Target, a bacterial anti-sigma factor antagonist: MGAILNTTAFVSDKVQTNGDISVIKVKGYLDATTSEELDSKIDEMLKAKHFNIIVDLHEVEYVSSMGWGVFLSKIRDVRMNDGDLKLARMQPDVYEVYRVLEFELFLKSYDTLAEAIAGFSRNGHAIS

Starting binder, a nanobody numbered sequentially along its chain: EVQLVESGGGLVQPGGSLRLSCAASGVTSRARFKGWFRQAPGKGREFVATHSSDGSTERTNYADSVKGRFTISRDNAGNSVYLQMNSLRAEDTAVYYCLFAQKVPGYPDEYDLYWGQGTQVTVSS

In silico complex, binder last:
């Protein structure tokens, strides 16, 4: 059974940046099909001018090569708009793959949503 | 400015082979991380293969769909990366993009990402 993609946009006026932060909660497996759904969801957010994105992986058991490709291909688009795409709450097996593939060099990950949100305060309008 | 130029794509029959090349110019330091990604029509980009080096240790990684068929390599200068593709299948049809990650000078934890414009690989009988 493939992953069930549940998406929650998180908009908070309490965040320390000058923009809204969107949280996409993903569940299950990020296989080829569900990764395309995630890719489309991120595109919808970019069209809606949401460039500060957290992907919450707390309920994700596996990420395919397509899933990783989505994250890495979107970083350029969001950063060109002075935003970022951050990962949060990876399970240990997924985190191990992330480290082995060395994606931590340019794809930031956080243990908690609060830490991921705080990461945008360091990367807000003052940098751009 | 950093520029990446892919070459070596083309039309090949199933079971055939192709070798892709990516040459980087304008690099100011050795790129630690290089990779190949691909994008099939109507789909997002998929990681294919990565190569990294910290000056003494080199690592390669492959997507499950290409393990045993594709091999990533580089020249000794570190400004070119290659993808040897054997036993090609129809599902390998895609535009292939190379990726370089280069450290931002003065910012030890930051990397700039550079993508090429892509080279088309078509596997068709």
């Amino acid at each position: 059974m493939g992953a069930i993609l549940n998406t929650t946009a998180f908009v908070s006026d309490k965040v320390q940046t000058n923009g809204d932060i969107s949280v996409i909660k993903v569940k299950g497996y990020l296989d080829a099909t569900t990764s395309e759904e995630l890719d489309s969801k991120i595109d919808e957010m970019l069209k809606a001018k949401h460039f500060n994105i957290i992907v919450d992986l707390h309920e994700v058991e596996y990420v395919s090569s397509m899933g990783w490709g989505v994250f890495l291909s979107k970083i350029r688009d969001v950063r060109m708009n002075d935003g970022d795409l951050k990962l949060a709450r990876m399970q240990p097996d997924v985190y191990e793959v992330y480290r082995v593939l060395e994606f931590e060099l340019f794809l930031k990950s956080y243990d908690t949503l609060a830490e991921a949100i705080a990461g945008f305060s360091r990367n807000g309008h003052a940098i751009s | 400015e950093v520029q990446l130029v892919e070459s070596g794509g083309g039309l090949v029959q199933p079971g055939g082979s192709l070798r892709l090349s990516c040459a980087a110019s304008g690099v100011t330091s050795r790129a630690r991380f290089k990779g190949w990604f691909r994008q099939a029509p109507g789909k997002g980009r998929e990681f294919v293969a990565t190569h990294s080096s910290d000056g003494s240790t080199e690592r390669t990684n492959y997507a499950d769909s290409v393990k045993g068929r594709f091999t990533i390599s580089r020249d000794n200068a570190g400004n070119s990366v290659y993808l040897q593709m054997n036993s090609l299948r129809a599902e390998d049809t895609a535009v292939y993009y190379c990726l370089f990650a280069q450290k931002v000078p003065g910012y030890p934890d930051e990397y700039d990402l550079y993508w090429g414009q892509g080279t088309q690989v078509t596997v068709s009988s």

The site was mostly helical. The target's Leu72, Leu101, Phe103, Leu105 and Phe106 formed a hydrophobic surface, accompanied by charged Glu102, Arg76, Arg79 and Lys108. Structures and changes in binding were all computed from modelled interfaces, not measured.

## Mutant 1

Tyrosine went in place of Phe33 (CDR1), proline in place of Leu113 and arginine in place of Tyr114 (both CDR3). Phe33 had touched the target's Glu102, Phe103, Leu105 and Phe106, Leu113 only Phe106, and Tyr114 nothing consistently. The mutant was predicted to bind more tightly and became the running best. Tyr33 hydrogen-bonded to the target's Leu101 backbone, Pro113 added Ile75, and Arg114 lay against Arg76 despite their like charges. Binder Tyr111 gained a backbone hydrogen bond to target Leu105, and binder Asp112 a salt bridge to target Arg79, suggesting a better-seated CDR3.

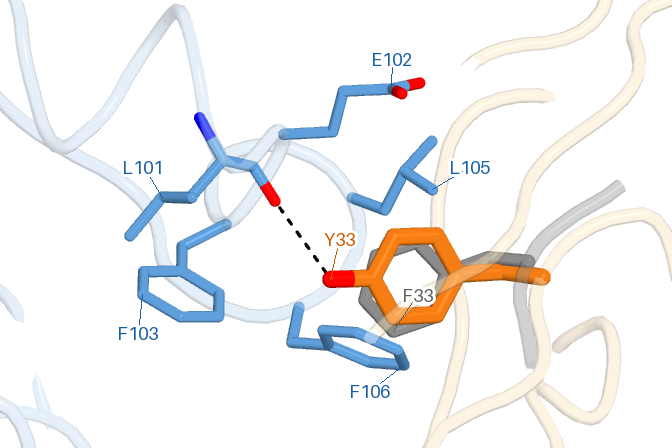
Tyrosine in place of Phe33 near target Leu101, Glu102 and Phe106, with the old side chain gray, the new orange and target residues blue. In every panel, a dashed line is a polar contact in that particular model; the discussion ignores those that don't recur across predictions.

## Mutant 2

Histidine replaced Arg59 (CDR2), glycine Val104 (CDR3), and tyrosine Arg114. Arg59 had formed a salt bridge with target Glu102, Arg114 had touched target Arg76, and Val104 had no stable partner. Binding was predicted to weaken. His59 still touched Glu102 but without the bridge, as expected of a mostly uncharged side chain, and neither Gly104 nor Tyr114 held the target. Either loss could have contributed.

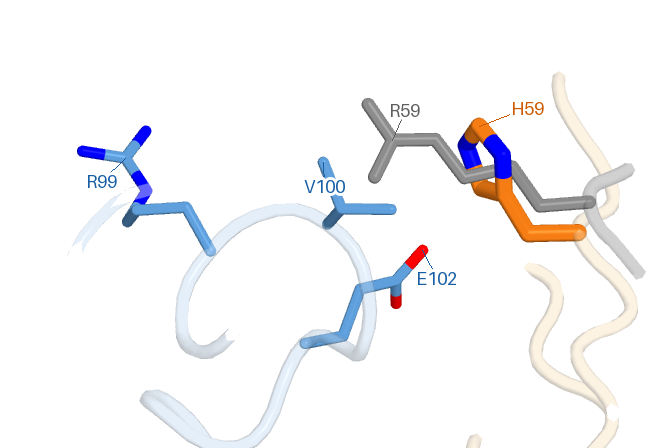
Histidine in place of Arg59, near target Val100 and Glu102.

## Mutant 3

Three CDR3 swaps put valine in place of Leu99, tryptophan in place of Tyr107 and arginine in place of Tyr111. On the target, Leu99 had touched Phe106, Tyr107 had reached His125 and Ile127, and Tyr111 had covered Leu105 and Phe106. The combination was predicted to be deleterious. Val99 and Trp107 made no lasting contact and Arg111 only grazed its neighbors, probably leaving the hydrophobic surface less well covered.

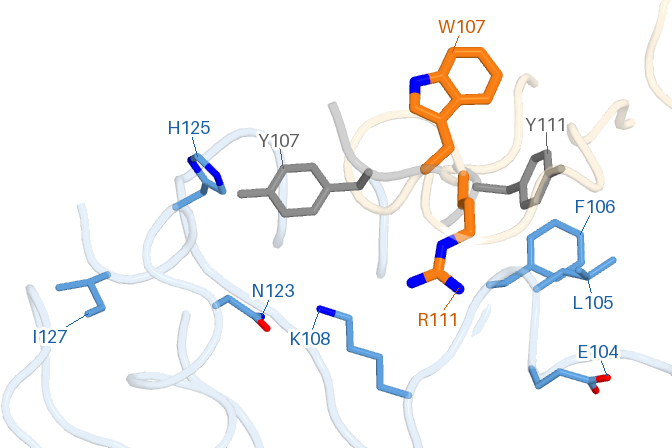
Arginine in place of Tyr111 and tryptophan in place of Tyr107, with target Leu105, Phe106, His125 and Ile127.

## Mutant 4

Glutamine went in place of both Glu110, a CDR3 residue salt-bridged to target Lys108, and Pro113, which had rested on target Ile75 and Phe106. By the model, this mutant was less likely to bind. Neutral Gln110 lost Lys108, while Gln113 gave up Ile75 and gained a backbone hydrogen bond to target Arg76. Binder Tyr111 lost its backbone bonds, so the loop may have shifted without the rigid proline.

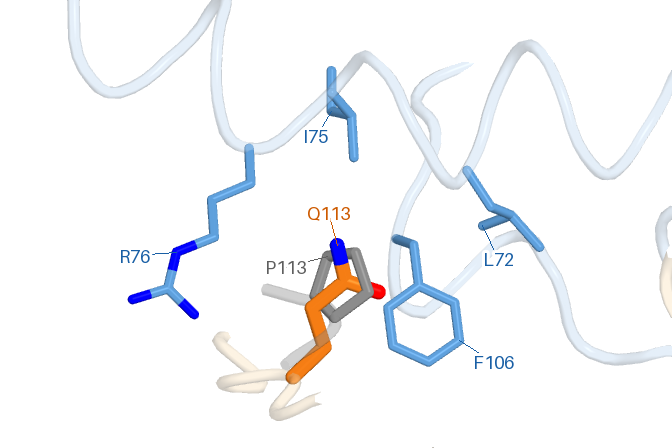
Glutamine in place of Pro113, near target Ile75, Arg76 and Phe106.

## Mutant 5

Proline replaced Tyr33, which had bonded to target Leu101 and touched Glu102, Leu105 and Phe106. Alanine replaced Tyr107, the partner of target His125 and Ile127. The pair was predicted to be beneficial and was carried forward. Neither new residue held the target, but binder Lys34 now bridged to target Glu102 and touched Phe106, and binder Phe37 reached target Phe103. A rearranged CDR1 may have compensated for the missing ring.

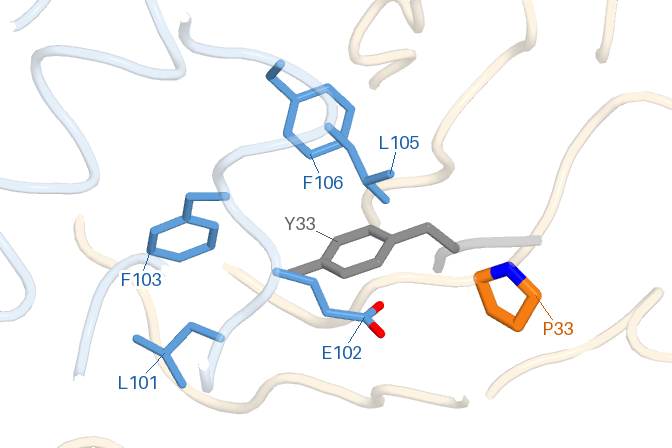
Proline in place of Tyr33, near target Leu101, Glu102 and Phe106.

## Mutant 6

Tyrosine went in place of Pro33, methionine in place of Lys34 and asparagine in place of Asp109 (CDR3). Only Lys34 had engaged the target, at Glu102, Leu105 and Phe106. Predicted binding tightened, making this the running best. Tyr33 recovered its hydrogen bond and packing, and binder Arg32 regained target Leu105. Met34 made no steady contact and Asn109 just brushed Leu105, so the restored ring was a plausible but unisolated cause.

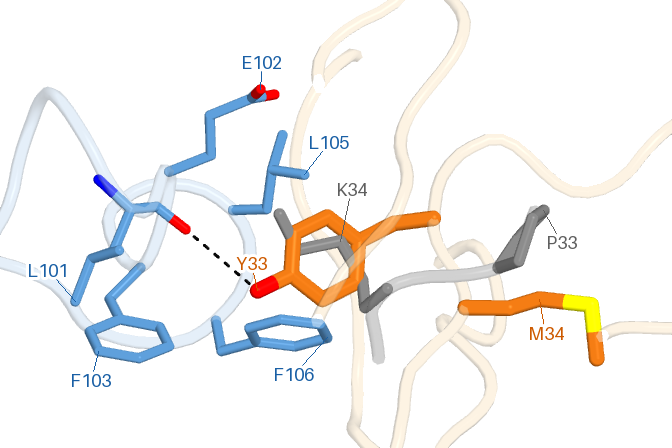
Tyrosine in place of Pro33 and methionine in place of Lys34, near target Leu101, Glu102, Leu105 and Phe106.

## Mutant 7

Lysine replaced Arg32 (CDR1), leucine Val104, and glutamate Tyr111. Arg32 had bridged to target Glu102 and touched Leu105, Tyr111 had covered target Leu105 and Phe106, and Val104 had been free. The mutant was predicted to bind more weakly. Lys32 kept only the salt bridge, Glu111 kept only the backbone bond, and Leu104 skimmed Leu105. A carboxylate was probably a poor substitute for a ring on this nonpolar patch.

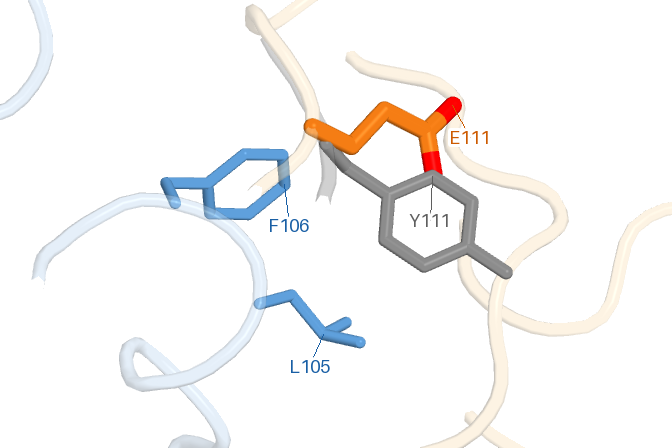
Glutamate in place of Tyr111, beside target Leu105 and Phe106.

## Mutant 8

Valine went in place of Tyr33 and phenylalanine in place of Tyr111. Both tyrosines had touched target Leu105 and Phe106, and each had hydrogen-bonded to the target's backbone. The swaps were predicted to be strongly deleterious. Val33 reached only Phe106, Phe111 only Leu105, and both bonds disappeared, as did binder Asp112's bridge to target Arg79. Both loops appeared to have loosened their hold.

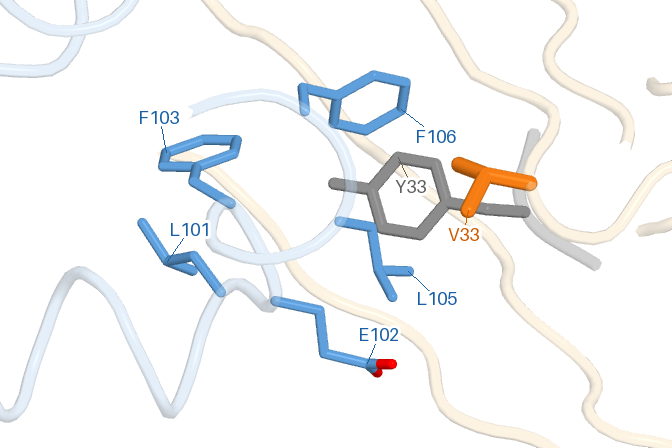
Valine in place of Tyr33, near target Leu101, Leu105 and Phe106.

## Mutant 9

Valine replaced Pro113, which had touched target Ile75 and Phe106, and phenylalanine replaced Arg114, the neighbor of target Arg76. The model made this mutant much less likely to bind. Val113 retained only Phe106, while Phe114 still met Arg76. Binder Leu99 and Asp112 lost their target partners, suggesting a disturbance of CDR3 that outweighed any relief of charge repulsion.

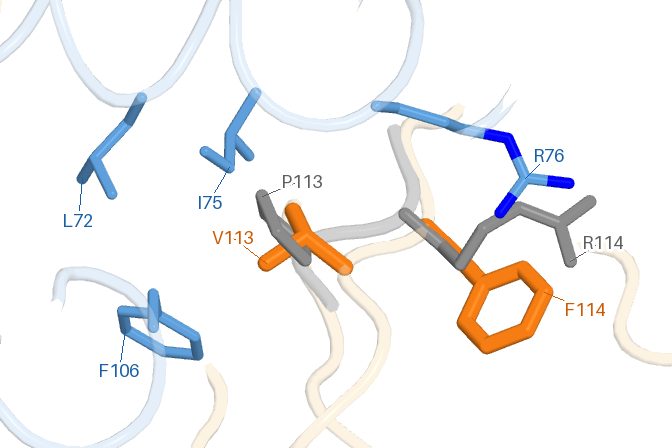
Valine in place of Pro113 and phenylalanine in place of Arg114, near target Ile75, Arg76 and Phe106.

## Mutant 10

Lysine went in place of Arg59, leucine in place of Val104 and phenylalanine in place of Arg114. The arginines had touched target Glu102 and Arg76 respectively, and Val104 had been unengaged. Predicted binding was much weaker. Lys59 kept Glu102 and added a hydrogen bond to the target's Val100 backbone, Phe114 kept Arg76, and Leu104 stayed free. These contacts did not explain the drop, although binder Arg32's loss of Glu102 and Leu105 may have.

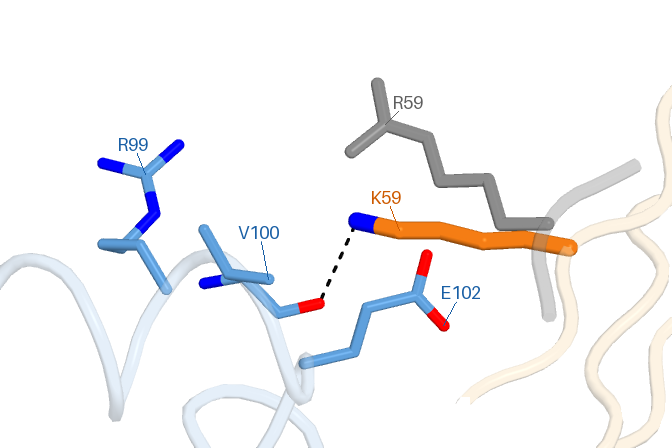
Lysine in place of Arg59, near target Val100 and Glu102.

## Mutant 11

Phenylalanine replaced Tyr33, proline Leu99, and glycine Asp112. On the target, these had respectively bonded to Leu101, touched Phe106 and bridged to Arg79. The set was predicted to be deleterious. Phe33 kept Leu105 and Phe106 but had no hydroxyl for Leu101, Pro99 lost contact, and Gly112 only brushed the surface. Binder Glu110 and Tyr111 also lost polar links, perhaps because CDR3 changed shape.

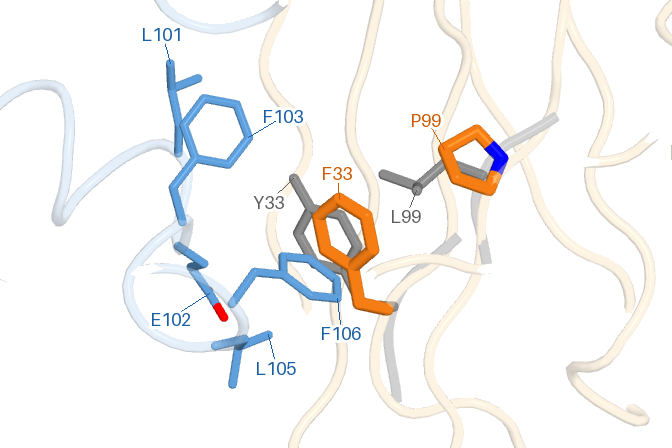
Phenylalanine in place of Tyr33 and proline in place of Leu99, near target Leu101, Leu105 and Phe106.

## Mutant 12

Glycine went in place of both Ser52 (CDR2), hydrogen-bonded to target Glu102, and Ala101 (CDR3), which had touched target Phe106. The mutant was predicted to bind more tightly and took over as the running best. The glycines made only glancing contact, but in the binder's framework Glu46 regained a hydrogen bond to target Ser65 and Phe47 reached target Phe103. Less bulk may have let the nanobody settle closer.

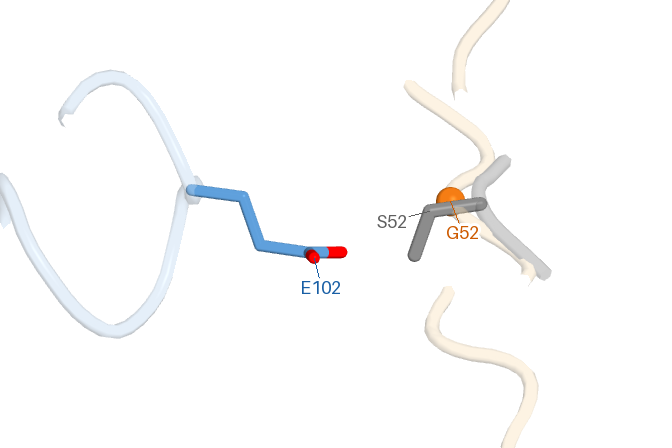
Glycine in place of Ser52, beside target Glu102.

## Mutant 13

Valine replaced Arg32 and alanine replaced Tyr33. Together, the old residues had engaged target Leu101, Glu102, Leu105 and Phe106. Binding was predicted to be far weaker. Neither short side chain held the target. Binder Met34 reached Phe106 and binder Ser53 bonded to Glu102, but these apparently could not replace the lost charge and ring.

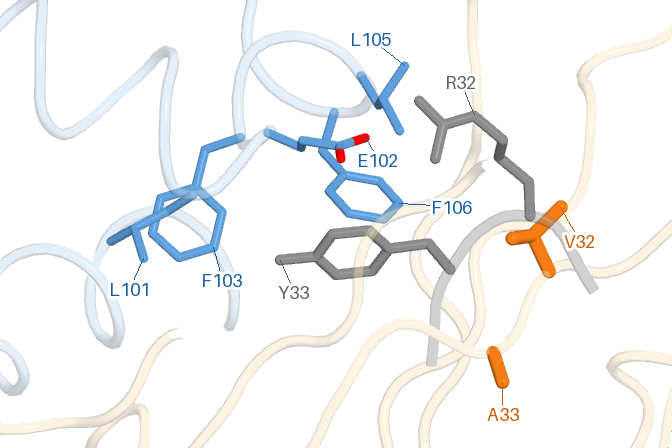
Valine in place of Arg32 and alanine in place of Tyr33, near target Glu102, Leu105 and Phe106.

## Mutant 14

Aspartate went in place of both Gly101 and Glu110, and alanine in place of Arg114. On the target, these had respectively grazed Phe106, bridged to Lys108 and touched Arg76. By the model, binding became much less likely. Asp110 kept the bridge without the packing, Ala114 lost contact, and Asp101 pressed a charge against target Leu105 and Phe106. That mismatch may have been costly, as may binder Arg32's loss of its contacts.

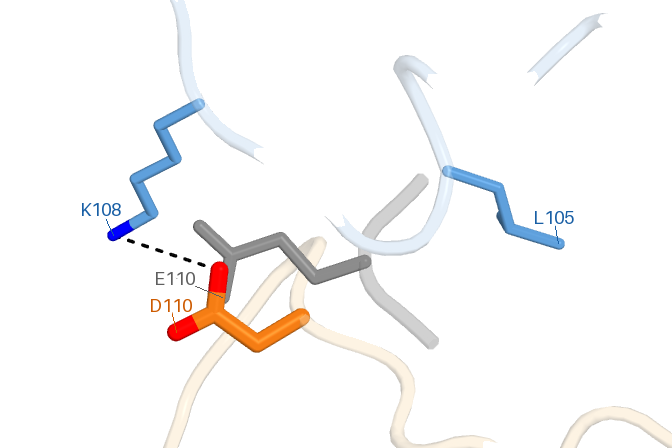
Aspartate in place of Glu110, near target Leu105 and Lys108.

## Mutant 15

Lysine replaced Arg32, glutamate Asp112, and valine Pro113. On the target, Arg32 had held Glu102 and Leu105, Asp112 had paired with Arg79, and Pro113 had touched Leu72, Ile75 and Phe106. The swaps were predicted to be strongly deleterious. Lys32 disengaged, Glu112 switched to target Arg76, and Val113 kept only Phe106. Preserving charge and hydrophobicity seemed insufficient when side-chain shape changed.

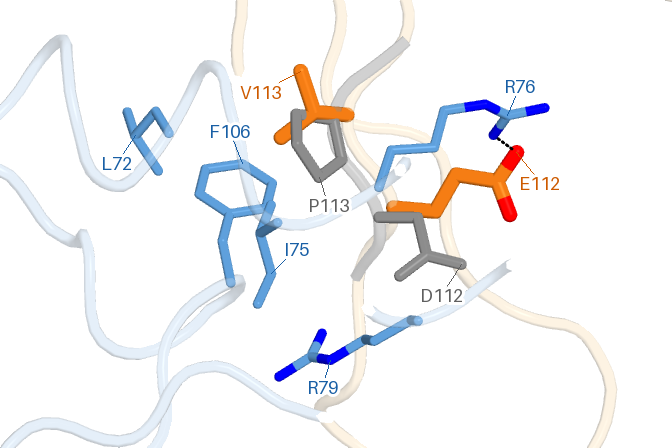
Valine in place of Pro113 and glutamate in place of Asp112, near target Ile75, Arg76, Arg79 and Phe106.

## Mutant 16

Phenylalanine went in place of Tyr33, tyrosine in place of Gly52 and isoleucine in place of Pro113. On the target, Tyr33 had bonded to Leu101, Gly52 had skimmed Glu102, and Pro113 had touched Leu72, Ile75 and Phe106. This mutant was predicted to bind much more weakly. Phe33 packed well without the hydrogen bond, and Ile113 lost Ile75. Tyr52 lay on target Glu102 and Leu105, possibly displacing binder Arg32, which lost both.

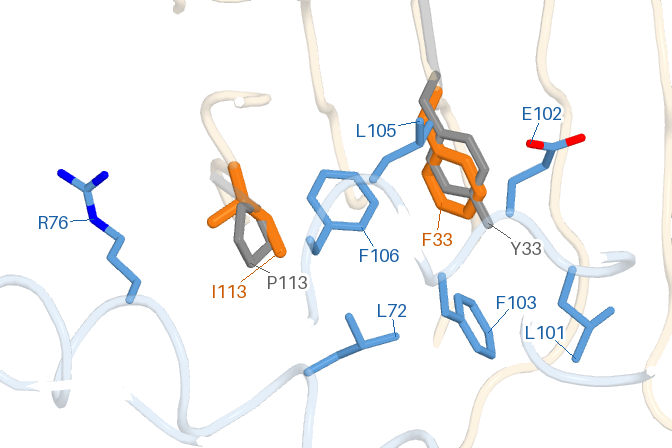
Phenylalanine in place of Tyr33 and isoleucine in place of Pro113, near target Leu72, Leu101, Leu105 and Phe106.

## Mutant 17

Arginine replaced Tyr33 and proline replaced Leu99. Both had touched target Phe106, and Tyr33 had also bonded to Leu101. The model made binding far less likely. Arg33 bridged to target Glu102, but binder Arg32 lost its own bridge, and neither new residue reached Phe106. The mutant seemed merely to have moved a salt bridge while sacrificing hydrophobic packing.

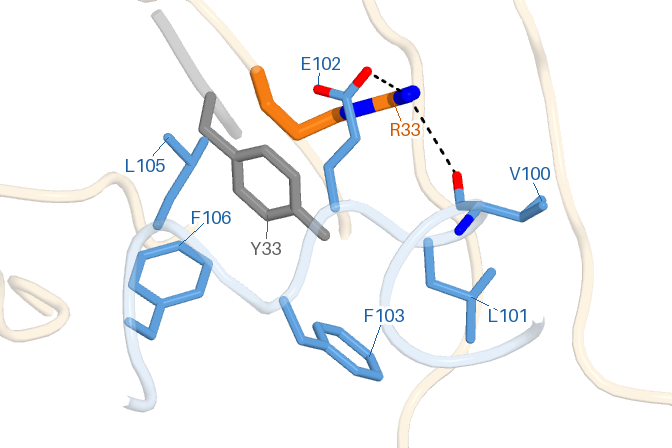
Arginine in place of Tyr33, near target Leu101, Glu102 and Phe106.

## The final design and the target's preferences

Mutant 12 was the overall best: EVQLVESGGGLVQPGGSLRLSCAASGVTSRARYMGWFRQAPGKGREFVATHGSDGSTERTNYADSVKGRFTISRDNAGNSVYLQMNSLRAEDTAVYYCLFGQKVPGAPNEYDPRWGQGTQVTVSS

It carried Tyr33, Met34, Gly52, Gly101, Ala107, Asn109, Pro113 and Arg114, and was predicted to bind much more tightly than the starting nanobody, with a confidently modelled interface.

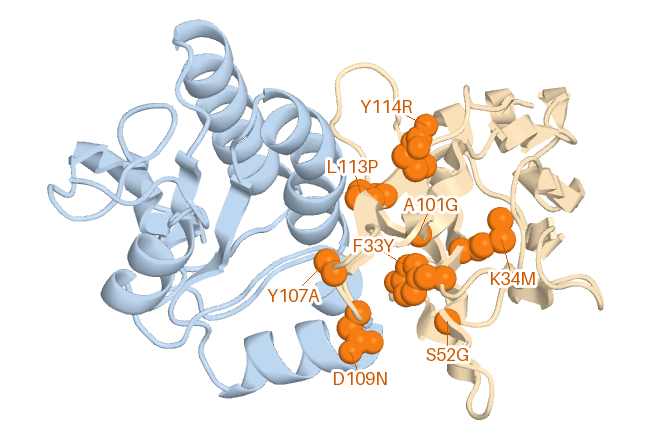
The final complex, with the target pale blue, the binder pale orange and side chains that differ from the start as orange spheres.

Because swaps always came in groups, individual preferences remained inferences. The predictions favored covering the target's Leu105 and Phe106 with binder Tyr33 and Tyr111, supported by Leu99, with both tyrosines also hydrogen-bonding to the target's backbone. Proline was the only replacement for Tyr33 in an improved mutant, when binder Lys34 took over some of its contacts. Binder Pro113 suited the target's Leu72, Ile75 and Phe106, and the unchanged framework residues Phe37, Glu46 and Phe47 held the surface around target Ser65, Leu72 and Phe103.

Around this core, the predictions favored binder Arg32 against target Glu102, with Arg59 alongside, binder Glu110 against target Lys108, and binder Asp112 against target Arg79. Every mutant that removed binder Arg114 fared worse, although its like-charge contact with target Arg76 did not explain why. Glycines at binder positions 52 and 101 were favored as a pair. The model disfavored combinations that put charges at binder positions 33, 101 or 111, added bulk at 52, replaced Pro113, or stripped the side chains covering Leu105 and Phe106 without compensation.